# Minibinder mutations at the interface with CDP-paratose 2-epimerase

The target is CDP-paratose 2-epimerase from Bacteroidota, possibly a single domain of it.

Target sequence: MGVFYFKTEQLLPVDLQTAWSFFSTPGNLALITPPEMDFKTLTALDAGEIYNGLLIDYKVKPLWGIPMNWKTEIRNAQKPFAFTDVQLKGPYRCWEHTHTFTQQENGVLMQDVVKYELPMGVLGNFTHALLVRKKIEALFRYRKAAIERIFNEKGRTA

Starting binder: GLIEEAYEVAEEAAEVVDPEDAAFLFQLLAAAIENGDEELFRKYKKMFRRAIRRRRREKRRRRQ

In silico complex, binder last:
Amino acid sequence: MGVFYFKTEQLLPVDLQTAWSFFSTPGNLALITPPEMDFKTLTALDAGEIYNGLLIDYKVKPLWGIPMNWKTEIRNAQKPFAFTDVQLKGPYRCWEHTHTFTQQENGVLMQDVVKYELPMGVLGNFTHALLVRKKIEALFRYRKAAIERIFNEKGRTA
Amino acid sequence: GLIEEAYEVAEEAAEVVDPEDAAFLFQLLAAAIENGDEELFRKYKKMFRRAIRRRRREKRRRRQ
């Protein structure tokens, strides 16, 4: 029975408020997801700010244009320092993605920690787990590059 | 059972896509099984097989 962790970090050339505002806005996730996934936030967020217990529904086409529904809940939100997206419905048995933001002298260090489990436990097959990890790595590699483009434009004058 | 069907579809997919995508395809089918959602499983299986057939046809044309 395998619980896996994926961790990555990125220094953001913006202030803490800007980092928090961007990542705590669920609609912005589409801006940092590969466009072929056609990622859409279905939940209307009139308040504009996340809070503990907020349920967010997404529609995504992760493979061959085939639609999948993904539902998450926001937990442990500590503005502007941290929040966790917890999967309630989706392709994993468990998916918990914690974002943390730490003010540093030359920017904000953003750290992502994903705790995940594959469905059916039998997917603890070593080869399969490595392939799923590679797909997660590729997604975050794209995300990191997209964030750099977005925040270099925003942070150029700062 | 359903898990064997999921492996068959993933093996077929591996002929026409990267191993990572075939693994994710299997993951989607396995999640449907674990959640007891046979309707979603059958829907995904049908959609995946249609996509596999199309990609096999495209591969044949590129070789010719």
């Amino acid at each position: 029975m395998g619980v896996f962790y994926f961790k990555t970090e990125q220094l953001l050339p913006v202030d803490l408020q800007t980092a928090w505002s961007f990542f705590s806005t669920p609609g912005n996730l589409a801006l940092i997801t590969p466009p072929e996934m056609d990622f859409k936030t279905l939940t209307a967020l009139d308040a504009g700010e996340i809070y503990n217990g907020l349920l967010i529904d997404y529609k995504v086409k992760p493979l061959w244009g085939i639609p999948m529904n993904w539902k998450t809940e926001i937990r442990n939100a500590q503005k502007p320092f941290a929040f966790t997206d917890v999967q309630l419905k989706g392709p994993y048995r468990c998916w918990e993605h914690t974002h943390t933001f730490t003010q540093q002298e030359n920017g904000v260090l953003m750290q992502d920690v994903v705790k995940y489990e594959l469905p059916m436990g039998v997917l603890g097959n070593f080869t399969h787990a490595l392939l799923v990890r590679k797909k997660i790595e590729a997604l975050f590699r794209y995300r990191k590059a997209a964030i750099e483009r977005i925040f270099n434009e925003k942070g150029r004058t700062a | 059972g359903l898990i064997e069907e999921a492996y068959e579809v993933a093996e077929e997919a591996a002929e026409v896509v990267d191993p990572e995508d075939a693994a994710f395809l299997f993951q989607l089918l396995a999640a449907a099984i674990e959640n007891g959602d046979e309707e979603l499983f059958r829907k995904y299986k049908k959609m995946f097989r249609r996509a596999i057939r199309r990609r096999r046809r495209e591969k044949r044309r590129r070789r010719q």

All structures and changes in binding described here come from computation, and none has been measured.

## Helix 2 and the target's Met68 and Pro91

The first mutant, A13Q+P19A+L28F+E34K, is predicted to bind far more weakly than the starting binder, which remains the working design. It cannot be placed reliably on the target, so its contacts are unknown. Before mutation, binder Ala13 grazes target Trp64, Pro19 lies against target Leu131, Leu28 meets target Met68 and Pro91, and Glu34 forms a salt bridge with target Arg93. Lysine at 34 could turn that attraction into repulsion, but any of the mutations may contribute.

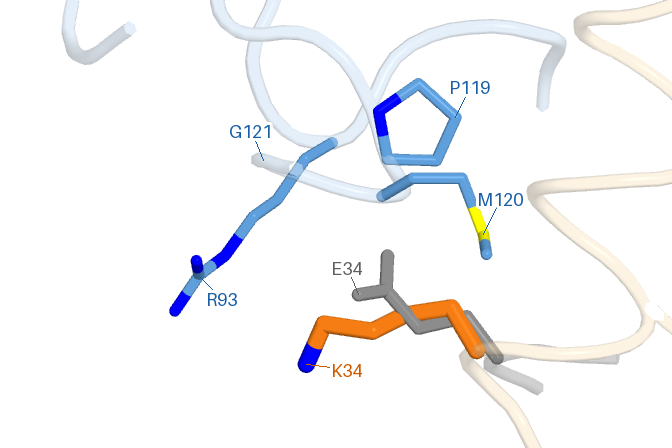
E34K near target Arg93, Pro119 and Met120, with the old side chain in gray, the new one in orange and target residues in blue. Here and below, any dashes link polar atoms that lie close in one sampled model; only those that persist from model to model count as bonds in the text.

With L28M alone, predicted affinity is higher, and this mutant becomes the working design. Binder Met28 keeps the contact with target Met68 and gives up Pro91, while binder Glu20 gains a contact with target Lys135. An unbranched, flexible side chain may settle against this nonpolar patch more easily than leucine.

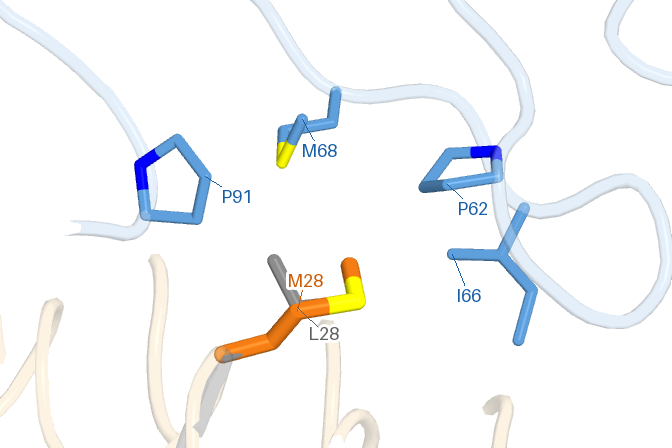
L28M with target Pro62, Ile66, Met68 and Pro91.

A31G makes the modelled interaction weaker and is dropped. Binder Ala31 rests against target Pro91 and Pro119, whereas glycine only brushes Pro119. Binder Glu20 also loses a salt bridge to target Lys134, although binder Phe48 picks up target Leu63. In this setting the methyl group probably provides useful filling and steadies the helix.

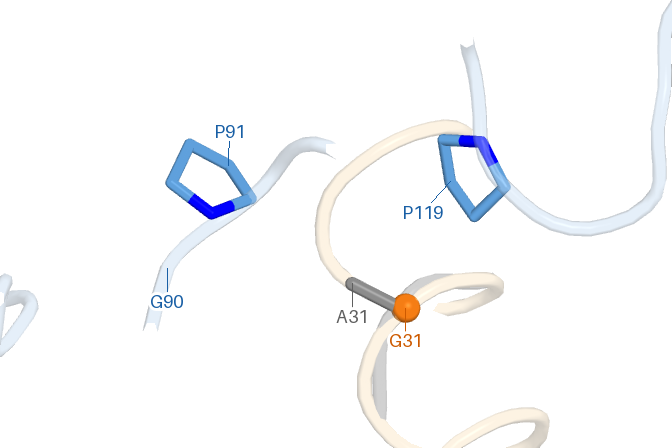
A31G with target Gly90, Pro91 and Pro119.

## Helices 2 and 3 and the target's Trp64 loop

For Q27R+N35A+Y44W+R55H, predicted binding is much weaker, and the working design is unchanged. Binder Gln27 had hydrogen bonded to the backbone of target Pro91, Asn35 had skimmed target Gly90, and Tyr44 and Arg55 had leaned on target Ile66 and Trp64, respectively. A long, charged arginine may suit the proline-lined site at 27 poorly, but no dependable complex emerges to test that idea.

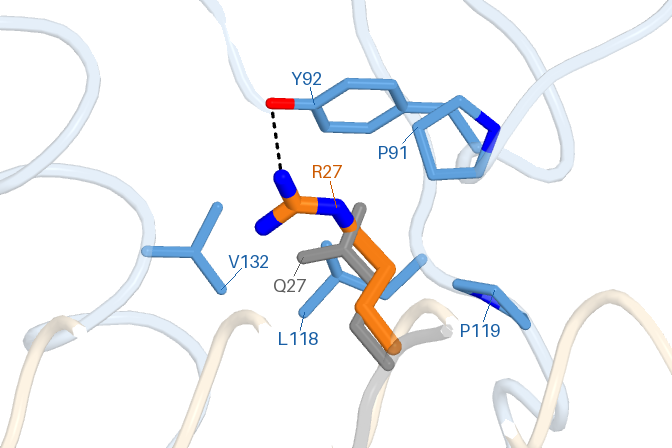
Q27R with target Pro91, Tyr92, Leu118, Pro119 and Val132.

Predicted affinity is far lower for V17Y+M47I, which is set aside. In the working design, binder Val17 touches target Trp64, and Met47 lies along target Ile66 and Pro67. A bulky ring at 17 or a branched side chain at 47 could disturb the fit around this loop, though the mutant's position on the target is too uncertain to say.

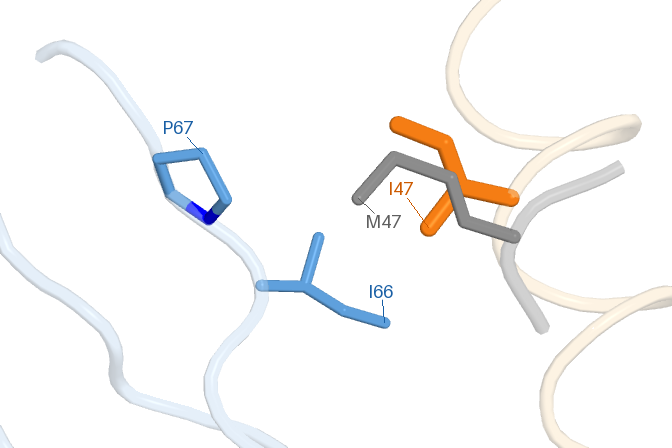
M47I with target Ile66 and Pro67.

L25A+R55F is predicted to bind more tightly, and both mutations enter the working design. Binder Ala25 lets go of target Leu63 but still meets Trp64, and Phe55 takes over the arginine's contact with that tryptophan. Nearby, binder Asp21 gains target Trp64, while Phe24 and Met28 gain target Leu63. The smaller residue may let the loop nestle closer as the aromatic ring gives Trp64 a nonpolar partner, but neither mutation is tested alone.

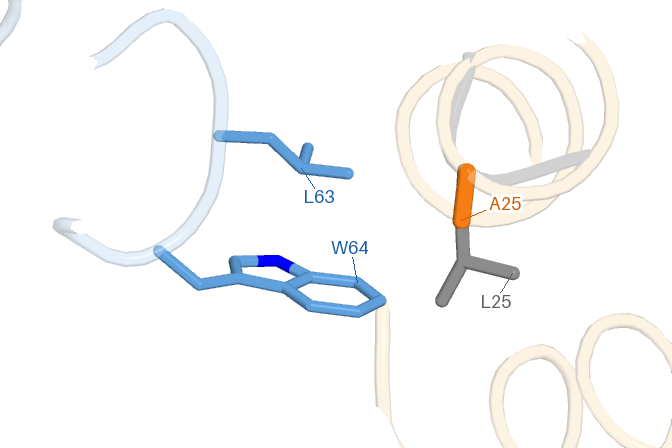
L25A with target Leu63 and Trp64.

The modelled interaction gets much weaker with A25L+Q27A+M28L+F55L, so the working design stands. This mutant restores both original leucines, removes the side chain that hydrogen bonds to target Pro91, and takes away the ring beside target Trp64. Binder Met28 had by now been reaching target Pro62, Leu63 and Met68. Undoing earlier gains is a plausible cause, although there is no trustworthy arrangement to inspect.

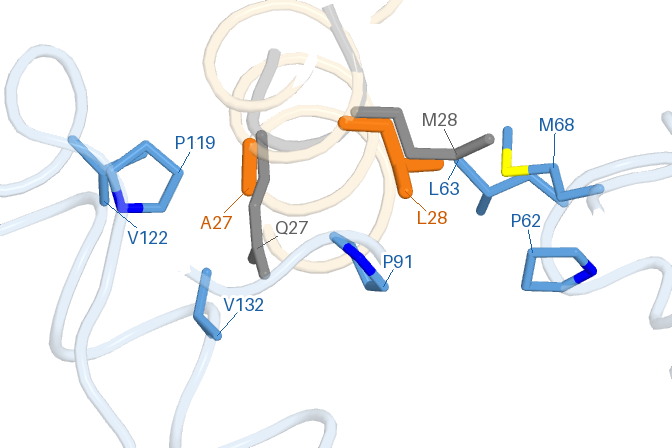
M28L+Q27A with target Pro62, Leu63, Met68, Pro91 and Pro119.

## The target's Pro119 and Trp64 loops

A30M gives a lower predicted affinity and is not kept. Binder Met30 touches target Pro119 just as alanine does, so the longer side chain finds no new partner. The contacts do not explain the loss.

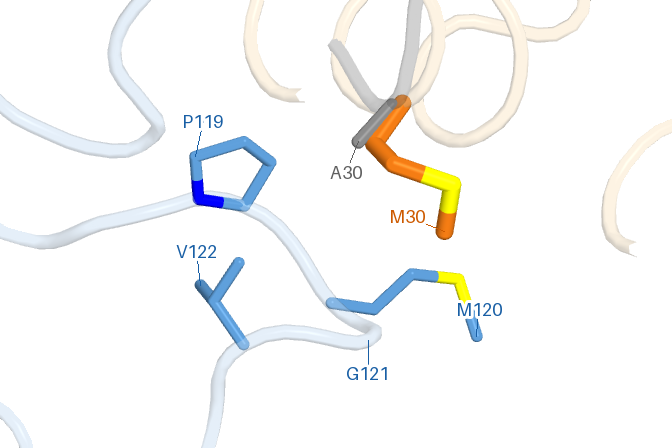
A30M with target Pro119, Met120, Gly121 and Val122.

The mutant P19E+F26Y+E34Q+F48G is predicted to bind much more weakly and is discarded. Binder Glu19 stays against target Leu131, and Tyr26 trades target His128 for a hydrogen bond to the backbone of target Gly121. Binder Gln34 loses both the salt bridge to target Arg93 and the hydrogen bond to the backbone of target Met120. Where binder Phe48 had covered target Leu63, Trp64 and Ile66, glycine hardly reaches the loop. Losing that large nonpolar surface is a likely cost, though it is not isolated here.

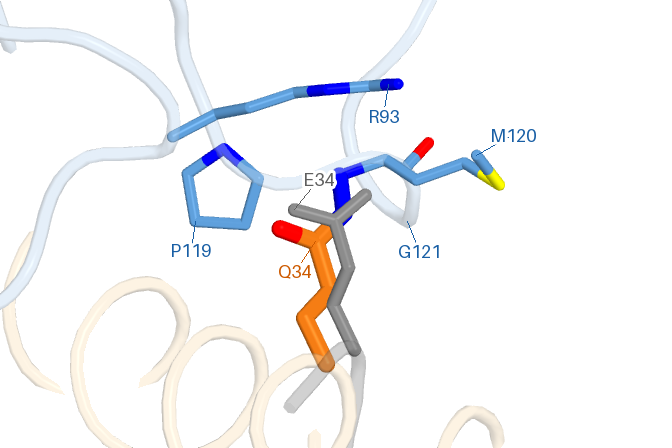
E34Q with target Arg93, Pro119, Met120 and Gly121.

With A13M+F48W, predicted binding is far weaker, and neither mutation is retained. Binder Ala13 had touched target Trp64, but methionine makes no lasting contact. Binder Trp48 keeps target Leu63 and Ile66 while losing Trp64. Binder Asp21 and Ala25 also lose that tryptophan, and Met28 loses target Leu63, although Phe24 gains target Met68. The pattern suggests that added bulk displaces the loop from its seat.

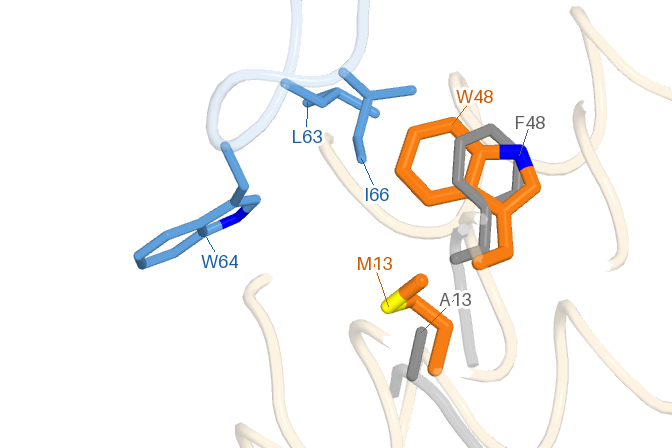
F48W+A13M with target Leu63, Trp64 and Ile66.

A30D+A31V weakens the modelled interaction, leaving the working design as it is. Binder Asp30 keeps target Pro119 and adds hydrogen bonds to the backbone of target Gly121 and Val122. Binder Val31 also keeps Pro119 but exchanges target Pro91 for Tyr92. The new bonds may not repay the cost of shielding a charge from water, and valine is less comfortable in a helix than alanine.

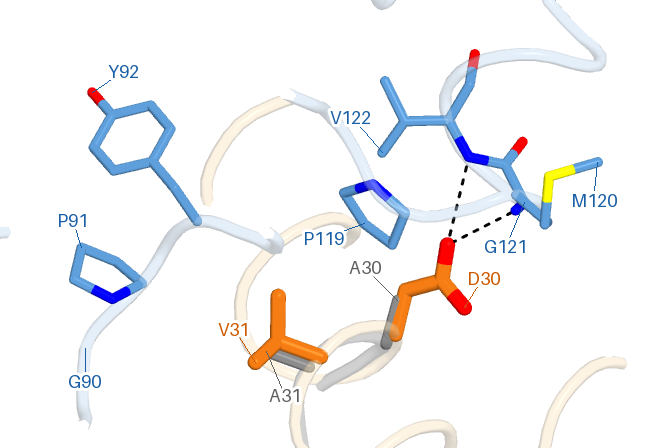
A31V+A30D with target Pro91, Tyr92, Pro119, Gly121 and Val122.

Predicted affinity is much lower with A30P+E34V, which is also left behind and has no clearly defined binding position. Binder Ala30 and Glu34 had both rested on target Pro119, with the glutamate also engaging target Arg93 and the Met120 backbone. Valine cannot form a salt bridge, and proline at 30 probably disrupts helix 2.

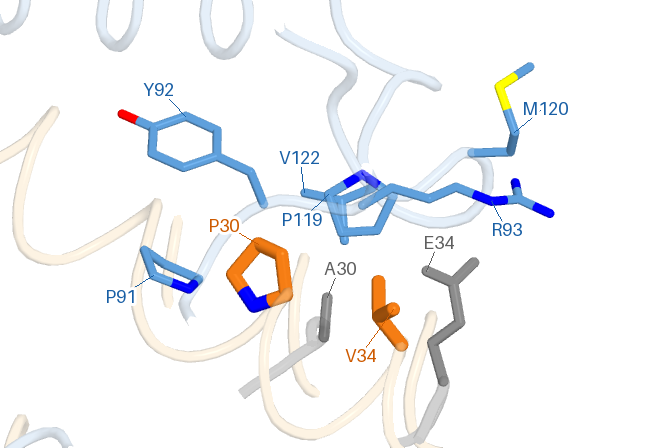
E34V+A30P with target Arg93, Pro119, Met120 and Val122.

F48W on its own is predicted to bind far more weakly, so phenylalanine stays. Binder Trp48 still contacts target Leu63, Trp64 and Ile66, but binder Ala25 loses Trp64 and Met28 loses Leu63. The same losses appear with A13M+F48W, suggesting that the larger ring holds the loop away from helix 2. A side chain can keep its own contacts while spoiling those of its neighbours.

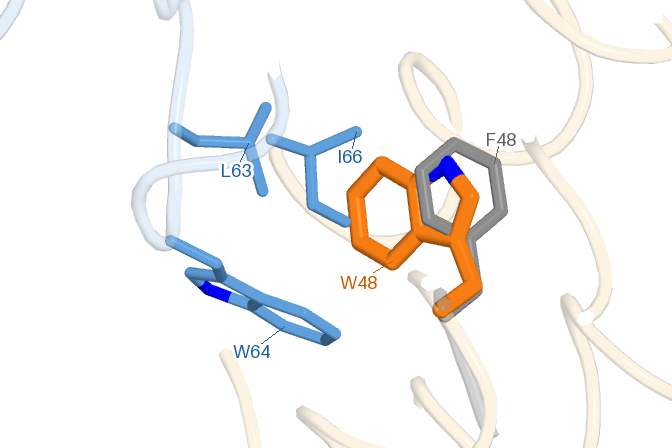
F48W with target Leu63, Trp64 and Ile66.

## Helix 2 and the target's Pro91, His128 and Arg93

F24M+Q27V+A31G+M47D makes the modelled interaction stronger and is carried forward whole as the working design. Binder Met24 retains only target Leu63, where phenylalanine had also reached Pro62, Pro91 and Lys135. Binder Val27 gives up target Tyr92 and the backbone hydrogen bond but stays against target Pro91 and Pro119, which Gly31 only skims. Binder Asp47 keeps target Ile66 and loses Pro67.

These thinner contacts do not account for the gain. Smaller side chains might let helix 2 sit more comfortably against the prolines, but no single mutation can be credited. A31G lowered predicted affinity by itself earlier, so either its effect depends on its neighbours or the other mutations outweigh it.

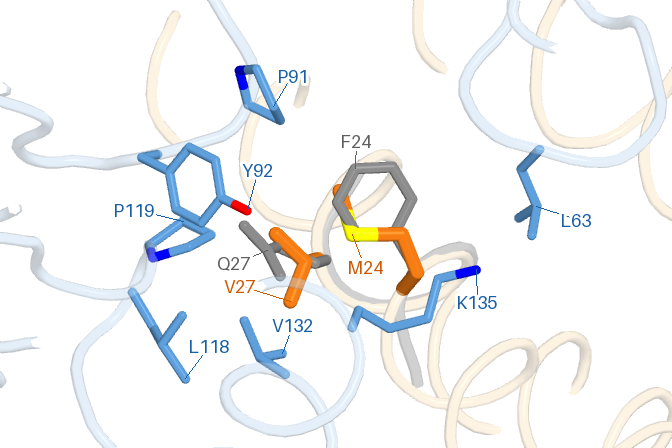
Q27V+F24M with target Leu63, Pro91, Tyr92, Pro119 and Lys135.

F26L leaves predicted affinity about the same and is not adopted. Leucine at binder position 26 meets target His128 as phenylalanine does, which suggests that this contact does not require an aromatic ring.

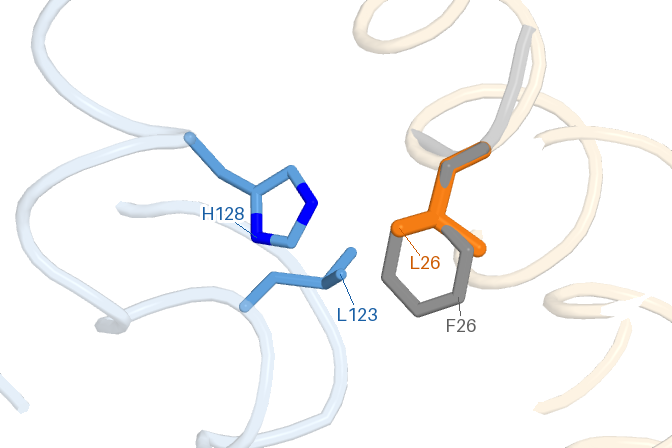
F26L with target Leu123 and His128.

Predicted binding is essentially unchanged by E34Q, and the working design keeps its glutamate. Binder Gln34 still lies against target Arg93 and Pro119. It loses the salt bridge and the hydrogen bond to the target's Met120 backbone, but forms one to the backbone of target Tyr92, which may compensate. This hints that the other mutations drove the loss in P19E+F26Y+E34Q+F48G, although the binder has changed since then.

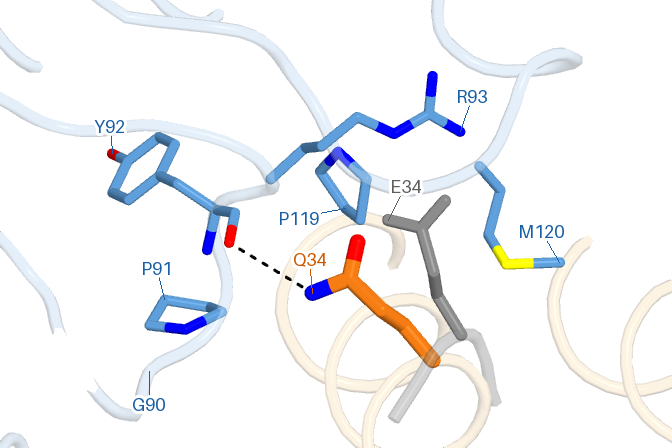
E34Q with target Tyr92, Arg93, Pro119 and Met120.

## The interface as a whole

The best design overall carries F24M+L25A+Q27V+M28's parent mutation L28M+A31G+M47D+R55F. Its predicted affinity is far higher than that of the starting binder, and its interface is modelled with confidence.

Final binder: GLIEEAYEVAEEAAEVVDPEDAAMAFVMLAGAIENGDEELFRKYKKDFRRAIRRFRREKRRRRQ

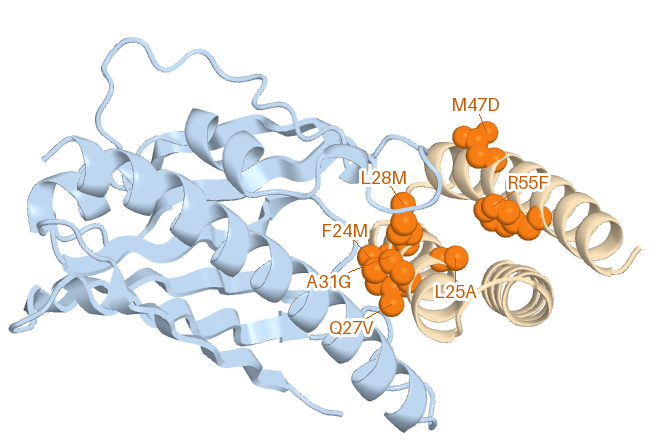
The final complex, with the target in pale blue, the binder in pale orange and side chains that differ from the start as orange spheres.

The predictions favor a close, mostly nonpolar fit around target Leu63, Trp64 and Ile66. Binder Phe48 spans this patch, with Ala13, Val17 and Ala51 helping to surround Trp64 and Tyr44 beside Ile66. A small residue at binder position 25 and an aromatic one at 55 are favored as a pair, and flexible methionine is preferred to leucine at 28, beside target Met68.

Along target Pro91 and Pro119, the predictions favor compact binder side chains: alanine at 30, and Val27 with Gly31 in the company of Met24 and Asp47. Binder position 34 accepts glutamate or glutamine beside target Arg93, and position 26 accepts phenylalanine or leucine against target His128. Binder Pro19 and Ala23 cover target Leu131, and Asp21 pairs with target Lys135, though none of these three is tested alone.

The clearest changes to avoid in the binder are tryptophan at 48, methionine at 30, and glycine at 31 as a lone mutation. Glycine at 48, proline or aspartate at 30, and positive charge at 27 or 34 are also suspect, but they appear only alongside other mutations.